The target is a bacterial PilT protein domain protein.

Target sequence: MIAVDTNILVRYAVKDDRNQAALATDFLARNRCFVLKTVLIELAWVLSSSAGYNLPRENVHERLLHILGLPDIETEDAAHVAQALTWYAEGMDFADALHLAGSVELAGLATFDRKFVATAEKLDAVPSVLLVR

Starting binder sequence: GISKRAEELLEEIKKLSEKMVKILKKGKEPSQEIINEFKKIGNEIYEEVKKEKDPKIKEEIKKKYYENTLAVHDLTGNAELYQFFFILKILLNQ

Predicted structure:
């Protein structure tokens, strides 16, 4: 099983370089590949950011689901990733969603980020997101 | 070997997948009824994998499921199906 970096997944998802897209597609089809949570965070940012591909949230969500559903793709903490994708689709920042999903067995997640707290409350997400004062 | 029920479900999802691929290749979307039936059969295949005690037979059922459904995954642009494929894979790999 081989870990893949963000650029391999970008080529597969976006297909903006025909040769590298074909190489990435072939590699993912011929190998059991592992996707780290840190790579998923970077991928979501590259796809959504105005400095990257500037894709709307709905399109980023669909691309991530498509990749993660591939038979030979495994991801770190897949159940947490699935929960994070649900919160992401509902408006939570993807990195925040993944951190919160990873905190499920803890009393809460502390942050200075008021928007994260507000989003988590709006979505009734668990565990509690606590504003540090 | 693979149980008679699992064989029937694998054949059903194969035929439904072939029907969906024909629709998708015409640039159309499968109906919600077809999508719901696809998901229902996929869930029933998962239940058969859960019941199976022989790890080798479990893997054979999973392999046939993926072989029979991969073309739908490749051709669909449907977020509901993308979510189904990911969630079912999590369940199958438990």
């Amino acid at each position: 099983m081989i870990a893949v970096d963000t650029n391999i997944l970008v080529r597969y998802a976006v297909k903006d370089d025909r040769n590298q897209a074909a190489l990435a597609t072939d590699f993912l089809a011929r190998n059991r590949c592992f996707v780290l949570k840190t790579v998923l965070i970077e991928l979501a940012w590259v796809l959504s950011s105005s400095a990257g591909y500037n894709l709307p949230r709905e399109n980023v969500h669909e691309r991530l689901l498509h990749i993660l559903g591939l038979p030979d793709i495994e991801t770190e903490d897949a159940a947490h990733v699935a929960q994070a994708l649900t919160w992401y689709a509902e408006g939570m920042d993807f990195a925040d969603a993944l951190h919160l999903a990873g905190s499920v067995e803890l009393a809460g997640l502390a942050t200075f980020d008021r928007k994260f707290v507000a989003t988590a409350e709006k979505l009734d997400a668990v565990p509690s997101v606590l504003l540090v004062r | 070997g693979i149980s008679k029920r699992a064989e029937e479900l694998l054949e059903e999802i194969k035929k439904l997948s072939e029907k969906m691929v024909k629709i998708l290749k015409k640039g159309k979307e499968p109906s919600q009824e077809i999508i719901n039936e696809f998901k229902k059969i996929g869930n029933e295949i998962y239940e058969e994998v859960k019941k199976e005690k022989d790890p080798k037979i479990k893997e054979e059922i999973k392999k046939k499921y993926y072989e029979n459904t991969l073309a739908v995954h490749d051709l669909t642009g449907n977020a509901e199906l993308y979510q189904f494929f990911f969630i079912l894979k999590i369940l199958l790999n438990q």

Every structure and every effect on binding described here is predicted by computation, not measured.

What happens when the binder's Tyr66, which rests against the target's Pro71 from helix 3, takes the swap Tyr66Arg? This is predicted to impair binding severely, so the starting design remains the baseline. The variant cannot be placed reliably on the target. A flexible, charged side chain is probably a poor substitute for an aromatic ring lying against proline.

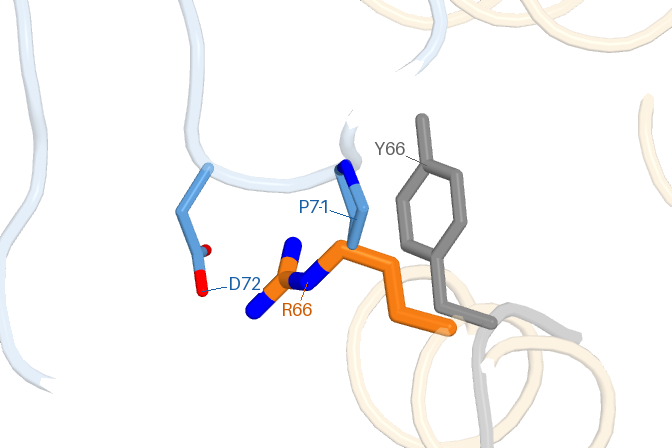
Tyr66Arg is shown with the old side chain in gray, the new one in orange, and target residues Pro71 and Asp72 in blue. Dashes in these pictures mark polar contacts in a single prediction; the description keeps to bonds found in a majority of the models.

How does His73Arg fare, also on helix 3? The binder's histidine hydrogen-bonds to the backbone of target His66 and sits against His66, Gly69 and Leu70. The variant is expected to be a much weaker binder. No dependable bound arrangement emerges, perhaps because arginine is too long to make the same backbone bond.

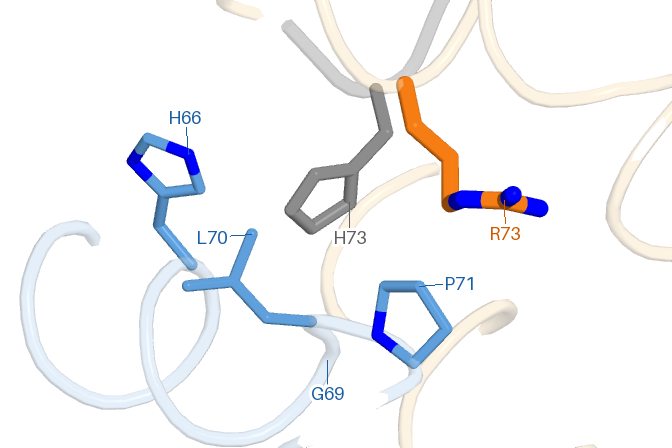
His73Arg is shown with target His66, Gly69, Leu70 and Pro71.

What does Lys89Tyr do on helix 4? The binder's lysine hydrogen-bonds to the target backbone at Leu68, Leu70 and Ile73, and touches Gly69 and Pro71. The swap is expected to reduce affinity sharply, and it leaves the binder's position uncertain. A lysine ammonium group can donate to several carbonyl oxygens at once, an arrangement that tyrosine presumably cannot reproduce.

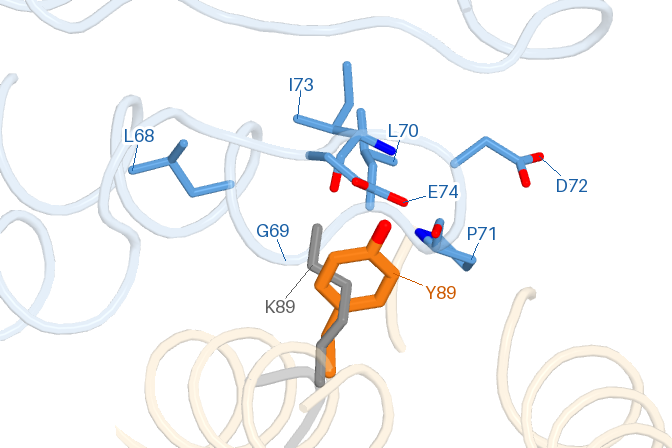
Lys89Tyr is laid onto the earlier design's pose, beside target Leu68, Gly69, Leu70, Pro71, Asp72, Ile73 and Glu74.

What if Tyr66Leu puts an aliphatic side chain where the binder's ring meets target Pro71? This round is predicted to impair binding greatly, with no trustworthy placement on the target. Since leucine and arginine both do badly, the difficulty seems to go beyond charge to the loss of tyrosine's particular shape and chemistry.

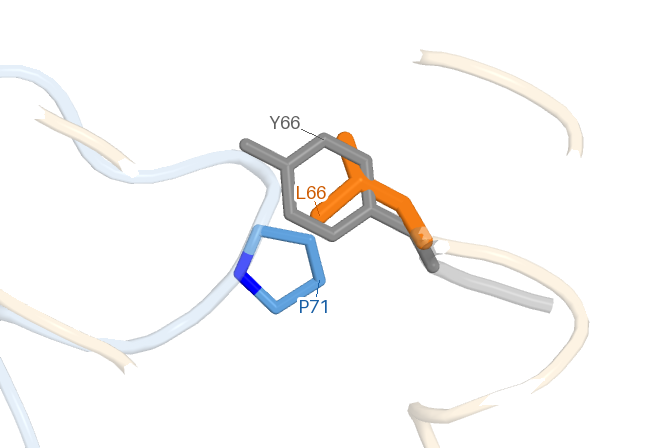
Tyr66Leu is shown beside target Pro71.

And Tyr66Phe, which removes only the hydroxyl from the ring touching target Pro71? It is expected to reduce affinity, though less drastically than the earlier swaps here. Phenylalanine still meets Pro71, while the binder's Phe86 loses its contact with target Val81. The ring appears to do much of the work, but the contacts do not explain what the hydroxyl adds.

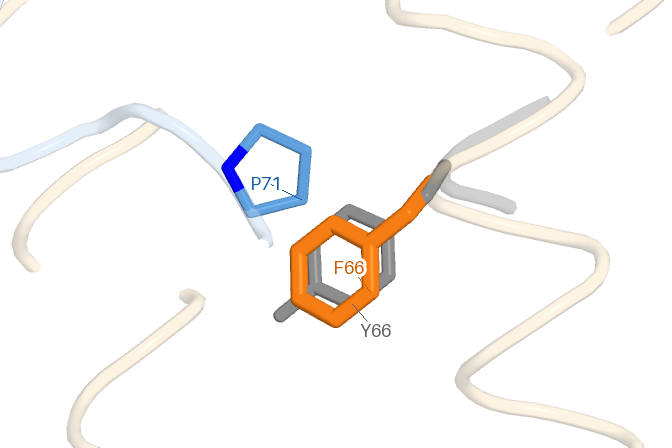
Tyr66Phe is shown beside target Pro71.

What follows from His73Val, a small, branched replacement for the histidine that bonds to target His66 and touches Gly69 and Leu70? The variant is expected to be a weaker binder. Valine keeps only the Leu70 contact, and the binder's Lys89 no longer rests on target Gly69. The likely cost is the missing hydrogen bond together with the smaller contact surface.

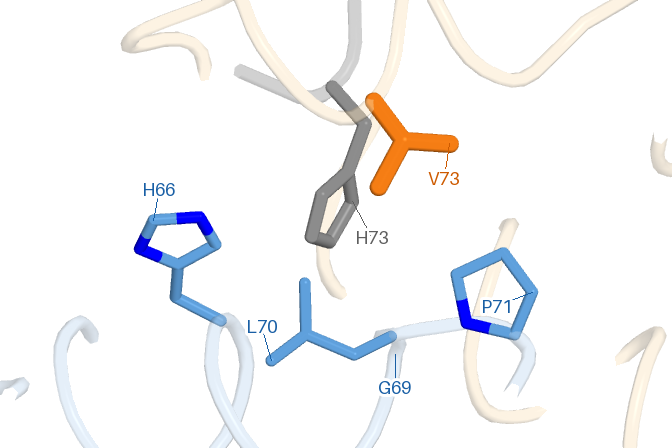
His73Val is shown with target His66, Gly69, Leu70 and Pro71.

How does the design respond to Lys89Thr, where lysine reaches the backbone of target Leu68, Leu70 and Ile73? The swap is predicted to impair binding heavily, and no convincing complex results. Threonine is polar, but short and neutral. Taken with the tyrosine result, this suggests that the site needs lysine's reach and charged tip, for which a hydroxyl is no substitute.

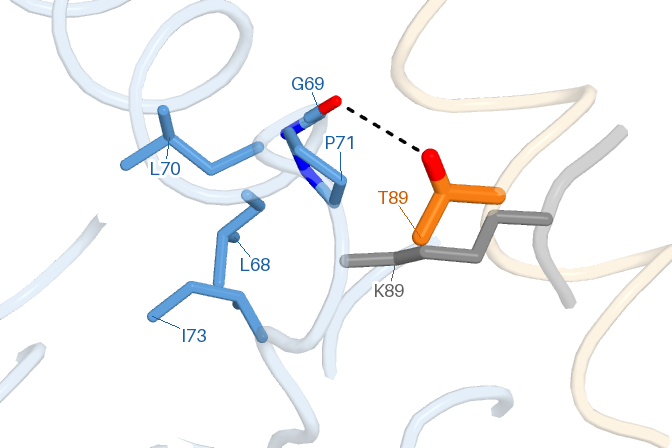
Lys89Thr is shown with target Leu68, Gly69, Leu70, Pro71 and Ile73.

What about His73Ser, which puts a small polar group where histidine meets target His66, Gly69 and Leu70? This is expected to reduce affinity. Serine only grazes His66 and Leu70, the hydrogen bond is gone, and the binder's Phe86 loses target Val81. Histidine seems to combine size and bonding geometry in a way that serine, valine and arginine do not.

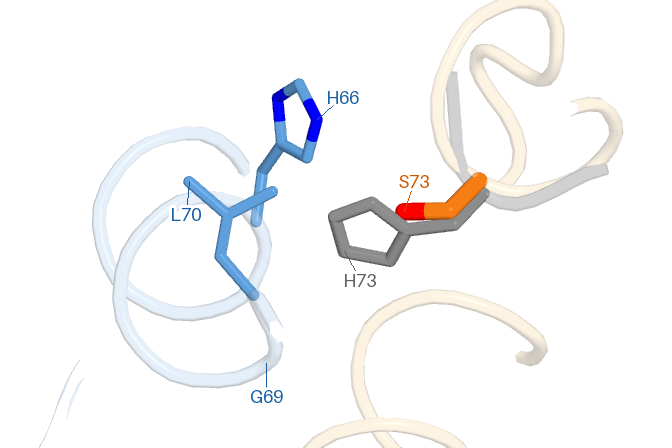
His73Ser is shown with target His66, Gly69 and Leu70.

What is the effect of Phe86Leu on helix 4, where the binder's ring covers target Leu68, Val81, Ala82 and Leu85? Predicted binding is about the same, and the baseline stays. Leucine contacts Leu68 and Gly69, while the binder's Ala79 loses touch with target Glu62. A fairly large nonpolar side chain may be enough for this hydrophobic patch, even without a ring.

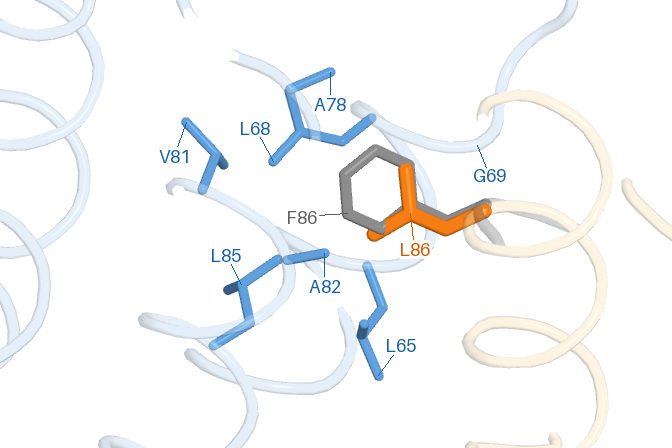
Phe86Leu is shown with target Leu65, Leu68, Gly69, Ala78, Val81, Ala82 and Leu85.

What happens when Leu70Glu puts a charge on the binder's helix 3, in place of a leucine touching target Pro71? Affinity is expected to stay roughly level, and the swap is not kept. Glutamate makes no lasting target contact, and the binder's His73 loses target Gly69. This leucine therefore seems to contribute little, although it shares Pro71 with the sensitive Tyr66.

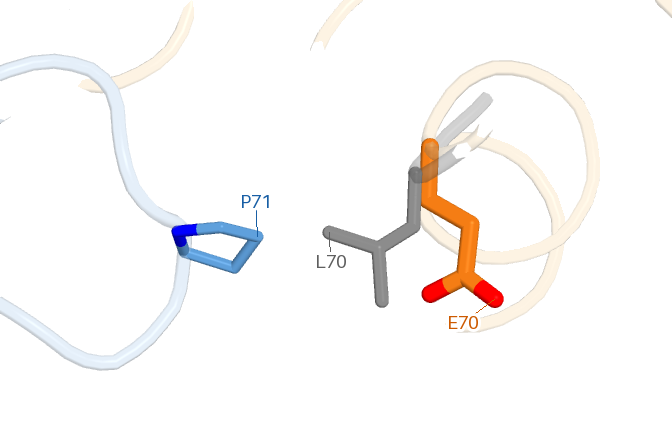
The binder's Leu70Glu is shown beside target Pro71.

How does Ile90Val fare, trimming a carbon from the helix 4 residue that leans on target Ala78? The variant is expected to be a weaker binder. Valine just brushes Ala78, and the binder's Phe86 loses target Val81. Isoleucine's extra reach probably helps keep this nonpolar part of the interface snug.

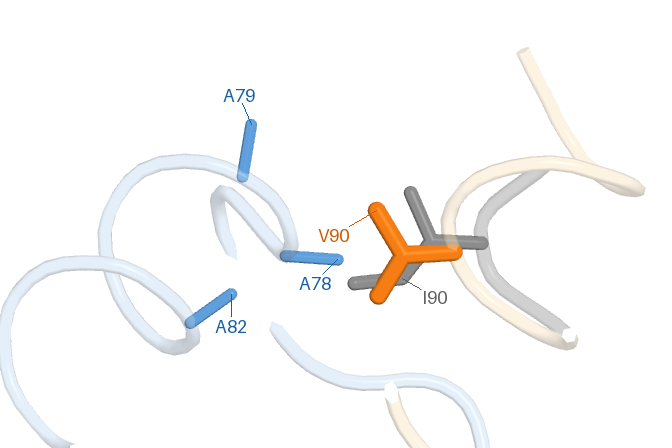
Ile90Val is shown with target Ala78, Ala79 and Ala82.

What does Ala79Thr do on the binder's helix 4, where alanine sits against target Glu62? It is predicted to improve binding, and this variant becomes the baseline. Threonine makes light contact with target His61, Glu62 and Leu65. Its methyl and hydroxyl groups may suit this partly polar surface, though such faint contacts do not fully explain the gain.

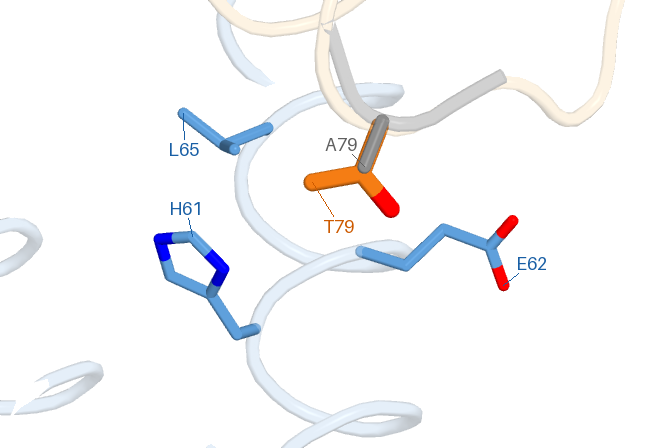
The binder's Ala79Thr is shown with target His61, Glu62 and Leu65.

With Thr79 in place, what comes of Phe86Ala, which puts a methyl group where the ring meets target Leu68, Val81, Ala82 and Leu85? It is expected to reduce affinity greatly, and the binder has no well-defined position on the target. Leucine is tolerated here in the starting design, so the likely problem is that alanine is too small to cover the hydrophobic patch.

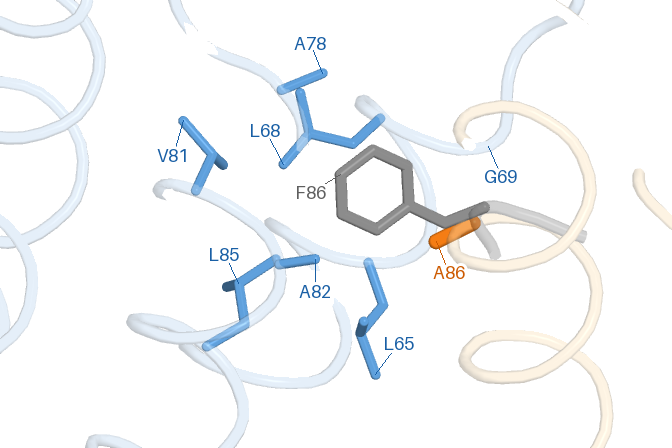
Phe86Ala is shown with target Leu65, Leu68, Gly69, Ala78, Val81, Ala82 and Leu85.

What if Lys25Glu reverses a charge on the binder's helix 1, at a residue with no stable target contact? Predicted binding is essentially unchanged, so the baseline keeps lysine. Glutamate does not engage the target either, and the position is probably too distant for its charge to matter.

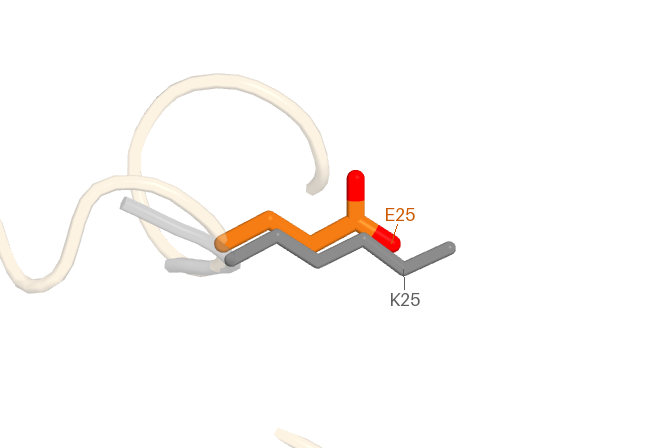
Lys25Glu is shown with no target residue close enough to draw.

How does Tyr82Leu turn out on helix 4, where the binder's tyrosine lies against target Glu62, Leu65 and His66? It is expected to enhance affinity greatly, and it joins Thr79 in the baseline. Leucine touches the same target residues, and Thr79 now settles firmly against His61, Glu62 and Leu65. The smaller side chain may let the binder and target helices fit more closely.

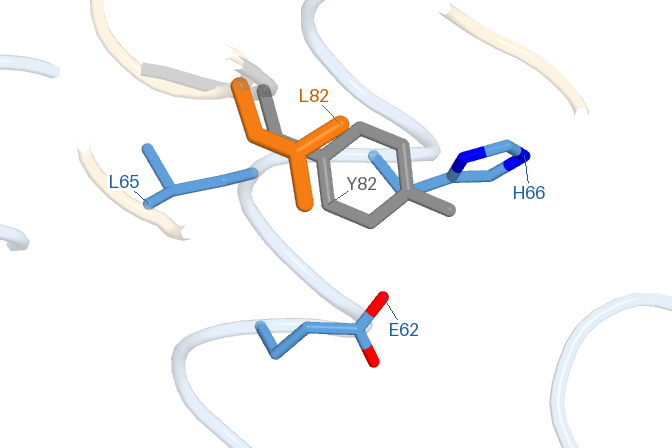
Tyr82Leu is shown with target Glu62, Leu65 and His66.

What is the result of Glu29Lys, in a binder loop where glutamate has no persistent contact with the target? Affinity is expected to be much the same, and the baseline stands. Lysine also finds no regular partner on the target, which likely explains the indifference to charge.

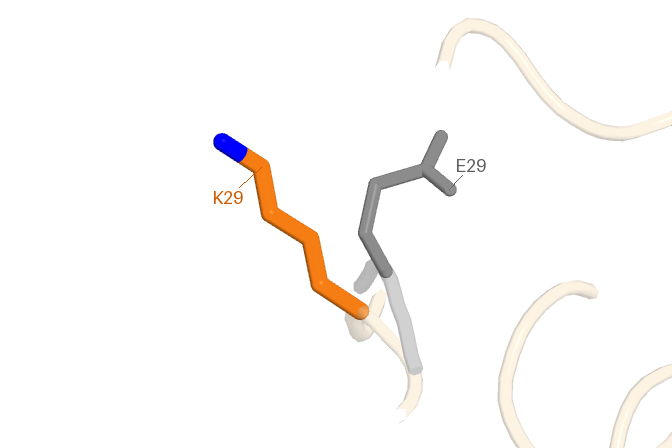
Glu29Lys is shown with no target residue near enough to include.

What does Ile87Val do on helix 4, where the binder's isoleucine only skims target Ala82? It is predicted to leave binding about as it is, and is not carried forward. Valine has no consistent target contact, suggesting that the original light touch is worth little.

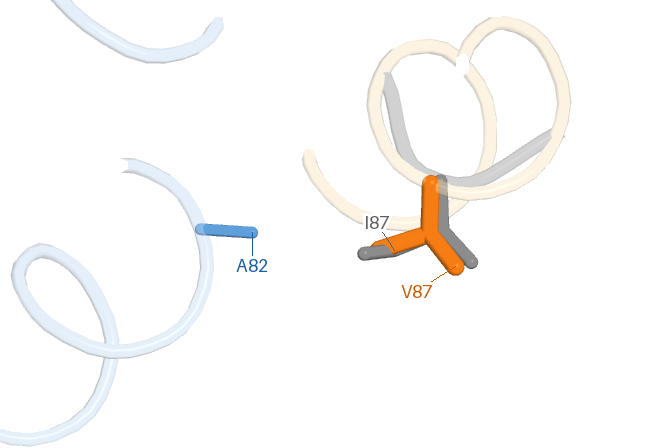
Ile87Val is shown beside target Ala82.

The best design overall carries Ala79Thr and Tyr82Leu. It is expected to be a much stronger binder than the starting design, and its interface is modelled with confidence.

Final binder sequence: GISKRAEELLEEIKKLSEKMVKILKKGKEPSQEIINEFKKIGNEIYEEVKKEKDPKIKEEIKKKYYENTLAVHDLTGNTELLQFFFILKILLNQ

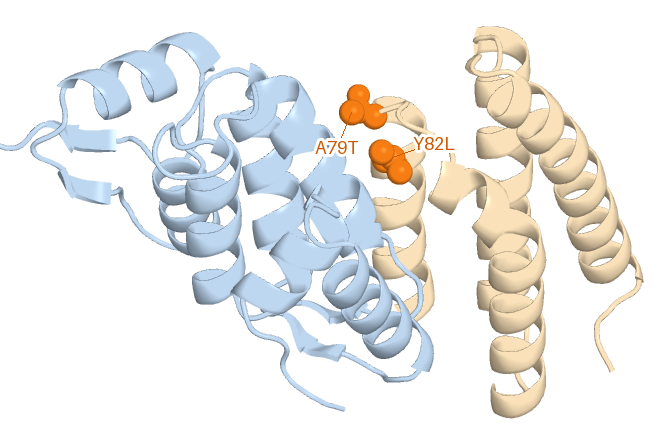
The whole final complex is shown with the target in pale blue, the binder in pale orange, and the side chains that differ from the start as orange spheres.

The predictions favor a binder whose helices 3 and 4 grip the target around its Leu70 and Pro71 loop. That calls for lysine at binder position 89 and histidine at 73, both bonding to the target backbone, and an aromatic ring at 66, preferably tyrosine, against Pro71. The target's nonpolar patch, from Leu68 across to Ala78 and Leu85, favors a sizeable hydrophobic residue at binder position 86, either phenylalanine or leucine, and isoleucine over valine at 90.

Along the target helix bearing His61 to His66, the predictions favor threonine at binder position 79 with a compact leucine at 82, the leucine having been tried only alongside that threonine. They show little preference among the residues tried at binder positions 25, 29, 70 and 87. The changes to avoid are those that give up the backbone hydrogen bonds at 73 or 89, remove the ring at 66, cut 86 down to alanine, or shorten 90.